# Editing a minibinder against cytidylate kinase

The target was cytidylate kinase: MIITISGVPGAGKTTVGKILAKKLGYEFFSMGDIRGRIAKERGLDINQLNKIGEKEDWTDRETDEYQKKLGKRNNIVVESRLAYHFIPHSVKIFLEVDPKTGAERVMKTERDDERYESIEETMEALEKRMESDRKRYKKYYGIDFPDKSKFDLVIDTTDKTPEQVVNIILDFIKNKYSS

The starting binder was: GKEEALAGFAGIENFLLEKYEKASRKEKKEMIESLKEKQKEYKKIKDKSEIALWYFIANKMFIPSLEYLLENE

Here is the predicted structure of the unmutated complex.
Amino acid sequence: MIITISGVPGAGKTTVGKILAKKLGYEFFSMGDIRGRIAKERGLDINQLNKIGEKEDWTDRETDEYQKKLGKRNNIVVESRLAYHFIPHSVKIFLEVDPKTGAERVMKTERDDERYESIEETMEALEKRMESDRKRYKKYYGIDFPDKSKFDLVIDTTDKTPEQVVNIILDFIKNKYSS
Amino acid sequence: GKEEALAGFAGIENFLLEKYEKASRKEKKEMIESLKEKQKEYKKIKDKSEIALWYFIANKMFIPSLEYLLENE
Repeated sequence: MIITISGVPGAGKTTVGKILAKKLGYEFFSMGDIRGRIAKERGLDINQLNKIGEKEDWTDRETDEYQKKLGKRNNIVVESRLAYHFIPHSVKIFLEVDPKTGAERVMKTERDDERYESIEETMEALEKRMESDRKRYKKYYGIDFPDKSKFDLVIDTTDKTPEQVVNIILDFIKNKYSS
Repeated sequence: GKEEALAGFAGIENFLLEKYEKASRKEKKEMIESLKEKQKEYKKIKDKSEIALWYFIANKMFIPSLEYLLENE
């Protein structure tokens, strides 16, 4: 089985994906893992790859092709916004969160000094990034992101622990595929 | 325990996937049919344990993964 985990910033995608993969005995791939692999194949580190990606589109094309190649695997969890699109036979999970709670989580887990000092500034920055990504995905892939109708399960993580979210995913899979 | 057993089942399926990738198109179809036959046998088990239930699901979801690979060969 392949499970893809998409969602909004601060929804807990990476933590949920890691716990879920461990419980199933599956391999876990994040967007960072995918881009790190691409960088290594080119003799680059991830920061060098991301800097090139600001000017050139081939890093995104290789990221897309790597995700398509993961669709040839089995027993994996893939955490990325667009993995559901590139791996159409996956069980497609979308995690959402209240924007204020999402910003709070991002501020607590992101230790880079480039963050804004307030929740309000963080919320605004995340919203602007989401809108920019939505336009880019429409332009390059012809998709409206996020379109919740494209996912098998949508979970609001606002008042849930990562373990509770994983249990909801496991129960969904049992109920849908056990007969 | 349960997590170790599920990891073992995932490992068996990944090994079968390696054999499948090297198989002829005819052999790939035969492997898919063999898995479908095993699914019929697992459906006869009325009172599955939690581990047996996840093993049933894992085998069920392995079939469409192999079919996807055959169609995109």

All structures and binding effects described here were computed, not measured.

## F56Y

Phe56, on binder helix 3, lay against the target's terminal Ser178 and Ser179. With tyrosine there, the modelled interface improved, and this candidate became the best design so far. Tyr56 kept the Ser178 contact and hydrogen-bonded to the Ser179 backbone. Binder Lys46 and Lys60 gained bonds to the backbone of target Ser178 and Tyr177, respectively, while binder Ile57 left Ser178. The added hydroxyl probably helped secure the target's tail.

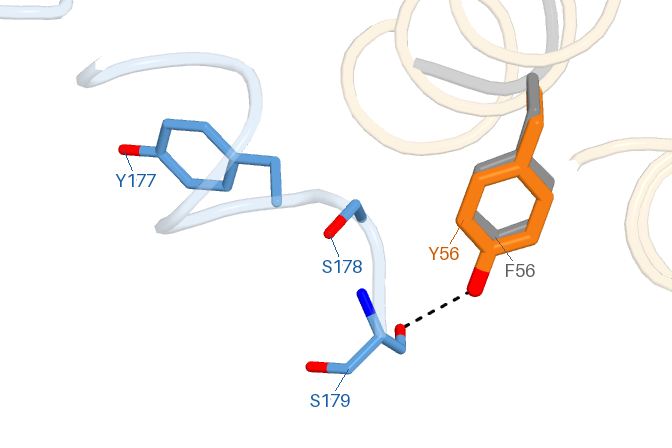
F56Y, with the old side chain gray, the new one orange, and target Tyr177, Ser178 and Ser179 blue. In every panel, a dashed line is a polar contact in that particular model; the discussion ignores those that don't recur across predictions.

## E13L

Leucine replaced binder Glu13, which hydrogen-bonded from helix 1 to target Asn75. The candidate was predicted to bind far worse and could not be placed reliably on the target. Leucine's side chain cannot form that bond, which this version of the binder apparently needed.

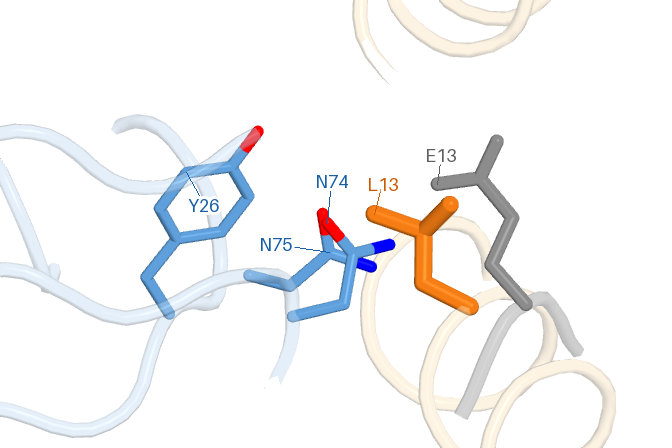
E13L overlaid on the earlier pose, near target Tyr26, Asn74 and Asn75.

## E3D, L53I and Y68Q

Before these edits, binder Glu3 touched target Lys23, Leu53 met target Lys174 and Ser178, and Tyr68 covered target Pro88 and His89. The combination was far inferior by the score, with no dependable binding mode. Shorter reach, altered branching or the missing ring could each have contributed.

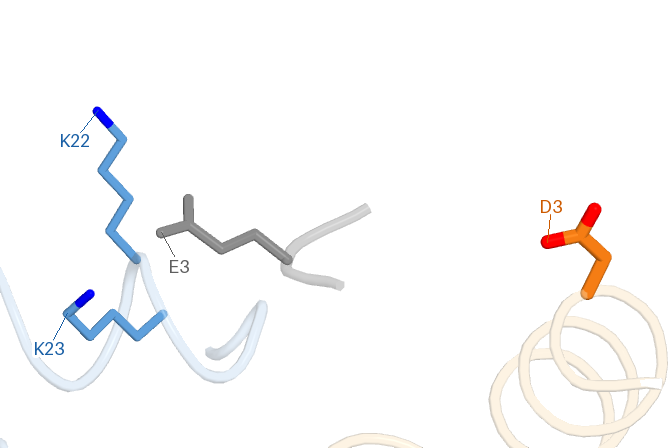
E3D overlaid on the earlier pose, beside target Lys22 and Lys23.

## L17F

Leu17 on binder helix 1 rested against target Arg73. Changing it to phenylalanine was predicted to be very damaging. The ring reached both Arg73 and Asn74, but binder Leu6 lost target Leu24, and binder Lys46 lost its bond to the tail. The extra bulk may have shifted the binder.

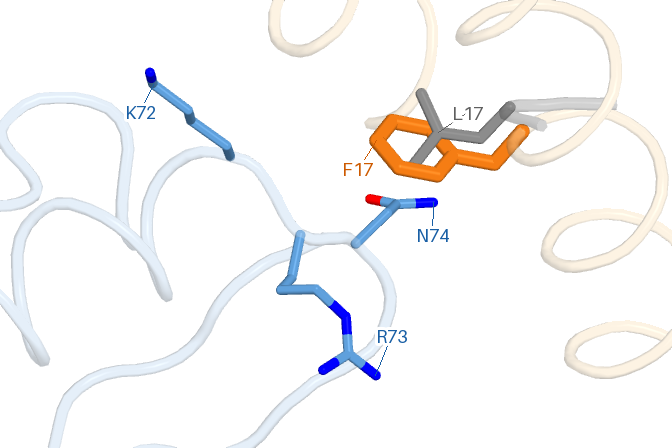
L17F with target Lys72, Arg73 and Asn74.

## L6Y, L53Q and W54F

Binder Leu6 touched target Leu24, Leu53 lay along target Lys174 and Ser178, and Trp54 spanned target Leu24, Leu170, Ile173 and Lys174. When all three were edited, the modelled interface deteriorated sharply, leaving the pose uncertain. Disruption of this largely hydrophobic patch was the likely cause, though no single edit could be blamed.

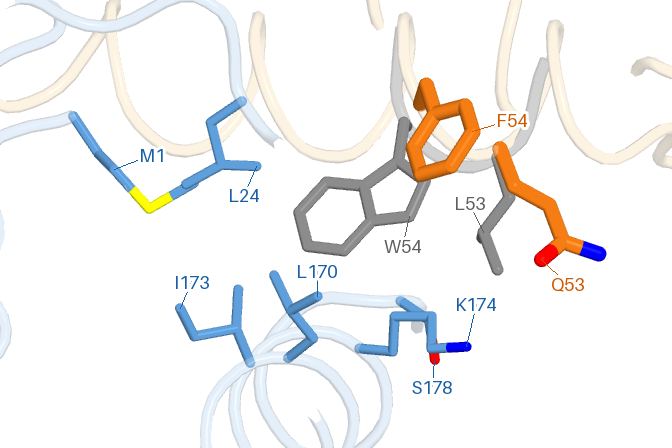
W54F and L53Q overlaid on the earlier pose, around target Leu24, Leu170, Ile173, Lys174 and Ser178.

## A7W, E13Y and Y56E

Ala7 on binder helix 1 only grazed target Leu24 and Gly25, while binder Glu13 and Tyr56 bonded to target Asn75 and Ser179. This candidate was predicted to bind much worse, and its placement was unreliable. Crowding at position 7 or loss of either hydrogen bond might explain it.

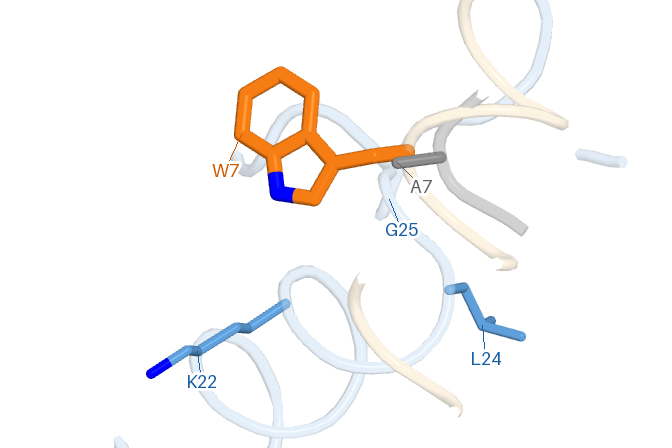
A7W overlaid on the earlier pose, near target Lys22, Leu24 and Gly25.

## E3L, Y56Q and F62W

These edits replaced binder Glu3 beside target Lys23, Tyr56 on the target's tail, and Phe62 against target Asn74. By the score, the result was greatly inferior. No trustworthy complex emerged, so contacts could not show which edit mattered.

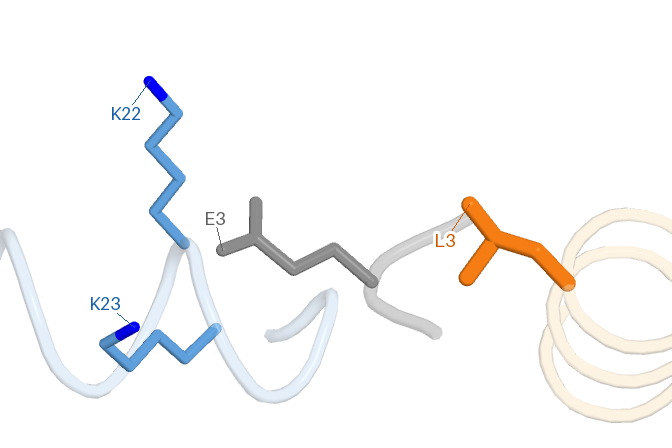
E3L overlaid on the earlier pose, beside target Lys22 and Lys23.

## E13Q

Binder Glu13, a hydrogen-bond partner of target Asn75, became glutamine. The edit was predicted to be tolerated, with essentially no change, and was not kept. Gln13 preserved the bond, although binder Lys46 lost its own to target Ser178. Hydrogen bonding at this reach seemed to matter more than negative charge.

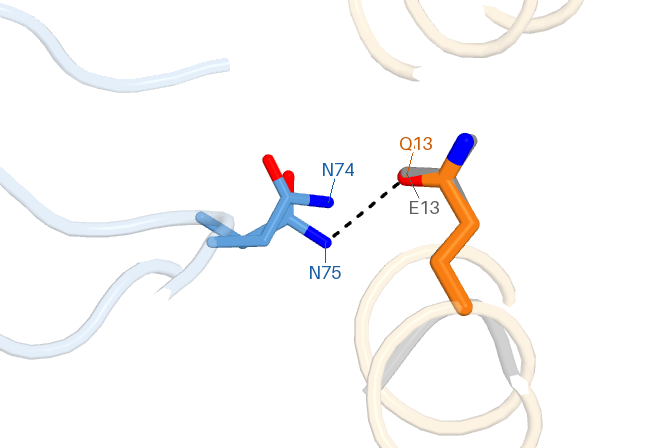
E13Q with target Asn74 and Asn75.

## N14Q

The neighbouring binder residue, Asn14, also hydrogen-bonded to target Asn75. Lengthening it to glutamine made the modelled interface deteriorate markedly. Gln14 lost the bond and only brushed target Arg73, suggesting that the extra methylene put the amide out of position.

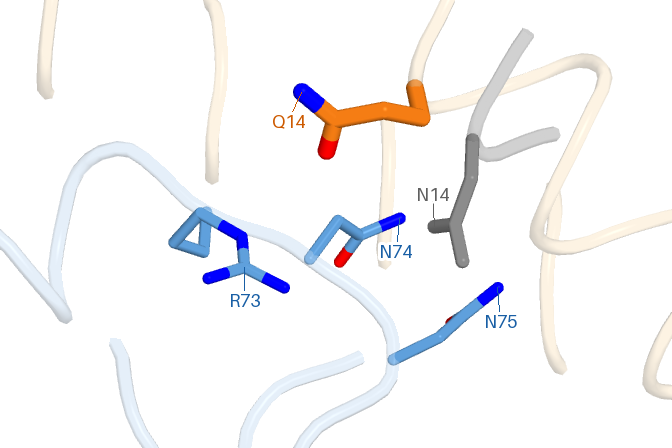
N14Q with target Arg73, Asn74 and Asn75.

## E13K

Here lysine replaced binder Glu13, reversing the charge of the side chain bonded to target Asn75. Predicted binding was far worse. Lys13 merely skimmed Asn74 and Asn75, and binder Glu3 and Lys46 lost their contacts with target Lys23 and Ser178. Lysine cannot accept a hydrogen bond through its charged amine, and may also have been repelled by target Lys72 and Arg73.

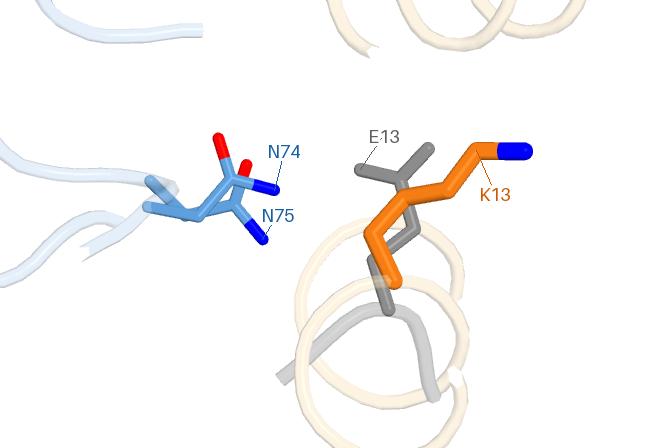
E13K with target Asn74 and Asn75.

## F62Y

This edit added a hydroxyl to Phe62, which sat on binder helix 3 against target Asn74. It was predicted to be severely damaging, and the binder found no convincing position. Perhaps the ring's tip had neither room nor a partner for a polar group.

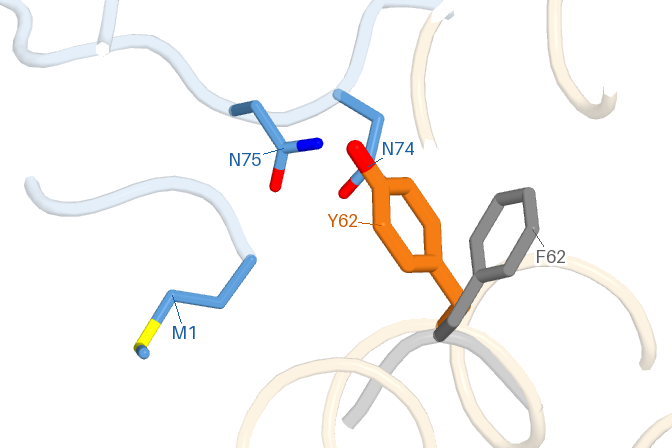
F62Y overlaid on the earlier pose, near target Met1, Asn74 and Asn75.

## E13Q, W54L and Y56F

This candidate altered binder Glu13 at target Asn75, Trp54 on the hydrophobic patch, and Tyr56 at the tail. It proved far inferior by the score. Gln13 kept its bond, but Leu54 retained only target Lys174, and binder positions 46 and 56 lost their bonds to the tail. Binder Ile57 picked up target Ile173. Since E13Q alone was neutral, the smaller residue at 54 and the reversal at 56 were the likelier causes.

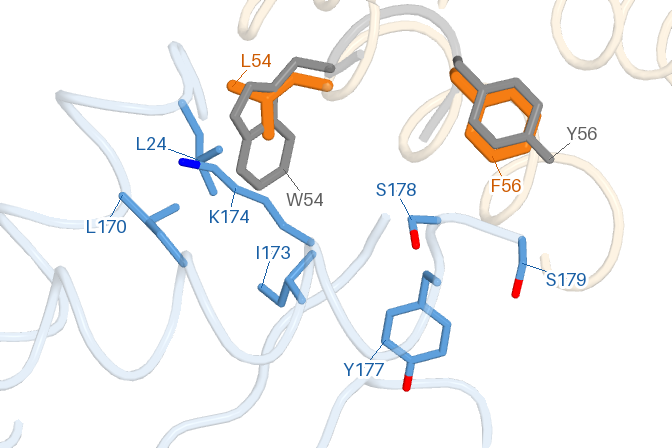
W54L and Y56F with target Leu24, Leu170, Ile173, Lys174 and Tyr177 through Ser179.

## S65H

Ser65, on binder helix 3, scarcely reached target Asn74 and His89. Histidine there was predicted to be advantageous, and joined F56Y in the best design so far. His65 contacted target Ile2, Asn74 and His89, and hydrogen-bonded to His89 and the Arg73 backbone. The imidazole probably bridged two target loops that serine was too short to link.

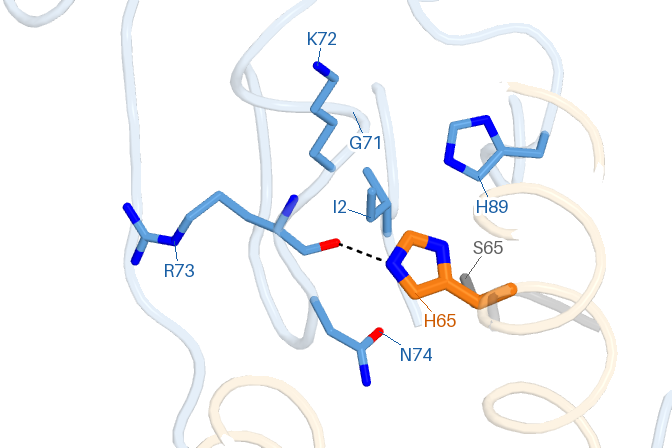
S65H among target Ile2, Gly71, Lys72, Arg73, Asn74 and His89.

## E21A

Glu21 on binder helix 1 had only a glancing contact with target Lys72. Trimming it to alanine left predicted binding about the same, and the edit was not carried forward. Ala21 made no lasting contact, so the glutamate had probably contributed little.

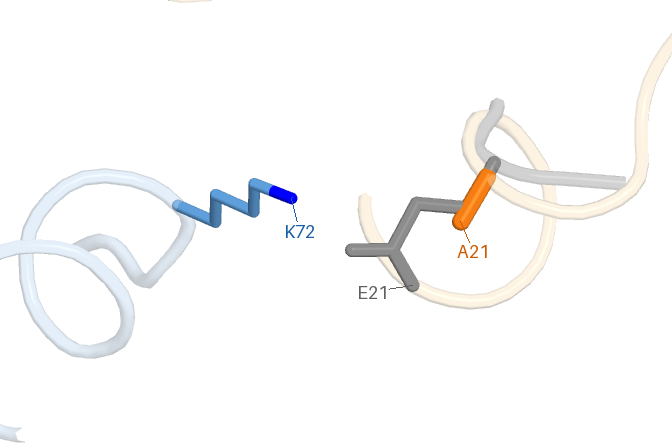
E21A with target Lys72.

## K38I

Lys38, on binder helix 2, had no persistent contact with the target. The isoleucine candidate was inferior by the score. Ile38 also stayed clear of the target, while binder Lys46 lost its bond to target Ser178. That loss also accompanied the neutral E13Q, so the contacts did not explain the result.

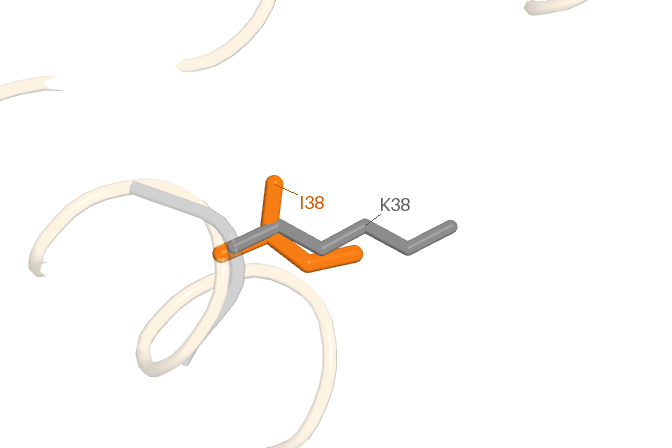
K38I, with no target residue close enough to draw.

## E13L, A58N and P64K

Binder Glu13 bonded to target Asn75, whereas Ala58 and Pro64 on helix 3 had no regular target partners. With these three edits the modelled interface improved, and all were carried forward.

Asn58 hydrogen-bonded to target Tyr26, Leu13 only grazed target Asn74 and Asn75, and Lys64 made no sustained contact. Binder Ile57 and His65 gained contacts with target Ser178 and Lys72, while binder Ala10 and Leu53 left target Tyr26 and Ser178. The new bond, or removal of a proline from the helix, may have offset the loss of Glu13. E13L alone had been predicted to be very damaging, but that was before His65 was present, so credit could not be assigned.

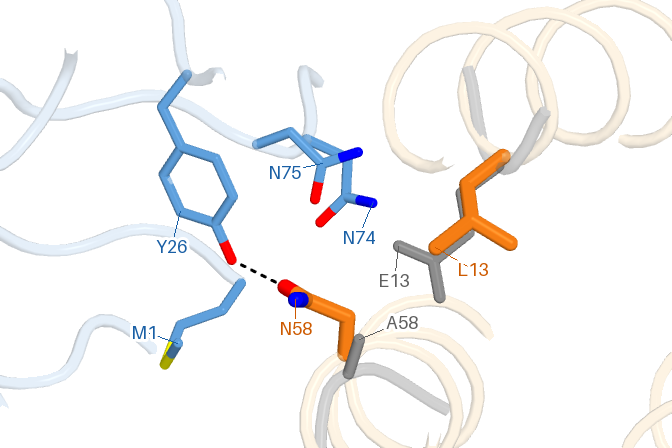
E13L and A58N with target Met1, Tyr26, Asn74 and Asn75.

## L17I

Binder Leu17, still against target Arg73, became isoleucine. The candidate was about level by the score, so leucine stayed. Ile17 kept the Arg73 contact, and binder His65 picked up target Ile2. The site seemed to accept a similarly sized aliphatic group more readily than an aromatic ring.

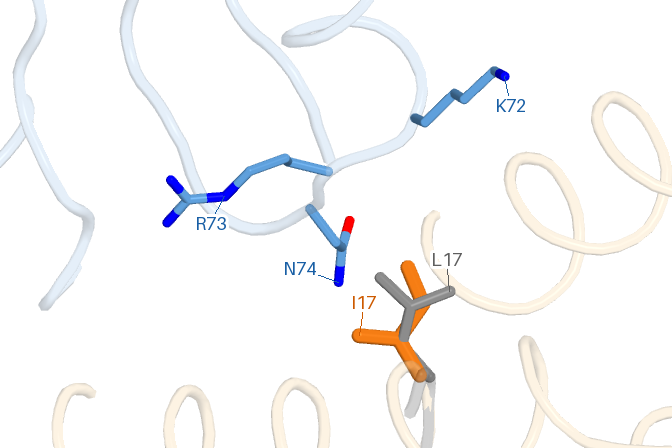
L17I with target Lys72, Arg73 and Asn74.

## The final design and what the target wants

The best design overall carried E13L, F56Y, A58N, P64K and S65H. It was predicted to bind far better than the start, with a confidently modelled interface.

Its sequence was: GKEEALAGFAGILNFLLEKYEKASRKEKKEMIESLKEKQKEYKKIKDKSEIALWYYINNKMFIKHLEYLLENE

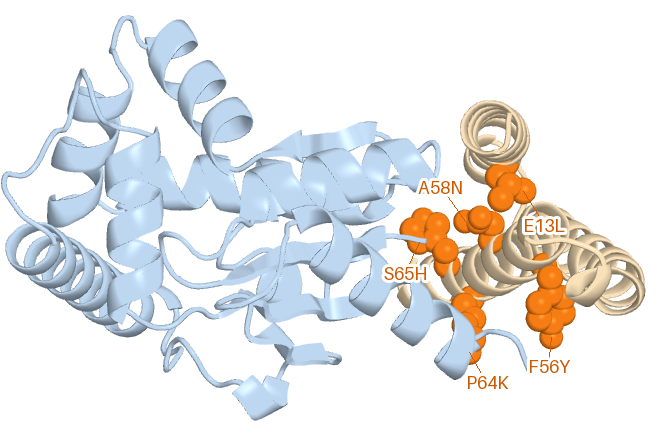
The final complex, with the target pale blue, the binder pale orange, and side chains that differ from the start as orange spheres.

The predictions favored an interface carried mainly by binder helix 3. A large aromatic, Trp54, covered the target patch of Leu24, Leu170 and Ile173, supported by aliphatic binder residues Leu6, Leu53, Ile57 and Met61 and a salt bridge from Glu50 to target Lys174. Around this core, they favored polar groups with the reach to make hydrogen bonds: Tyr56, Lys46 and Lys60 to the backbone of the target's tail, His65 to target Arg73 and His89, and possibly Asn58 to target Tyr26.

Facing the target's Lys72 to Asn75 loop, the predictions favored phenylalanine at binder position 62, asparagine at 14, and leucine or isoleucine at 17. Position 13 suited glutamate or glutamine, and leucine fared well only alongside Asn58, Lys64 and His65. They argued against lysine at 13, a longer amide at 14, a ring at 17, a hydroxyl at 62 and, on the evidence of combined edits only, a smaller side chain at 54.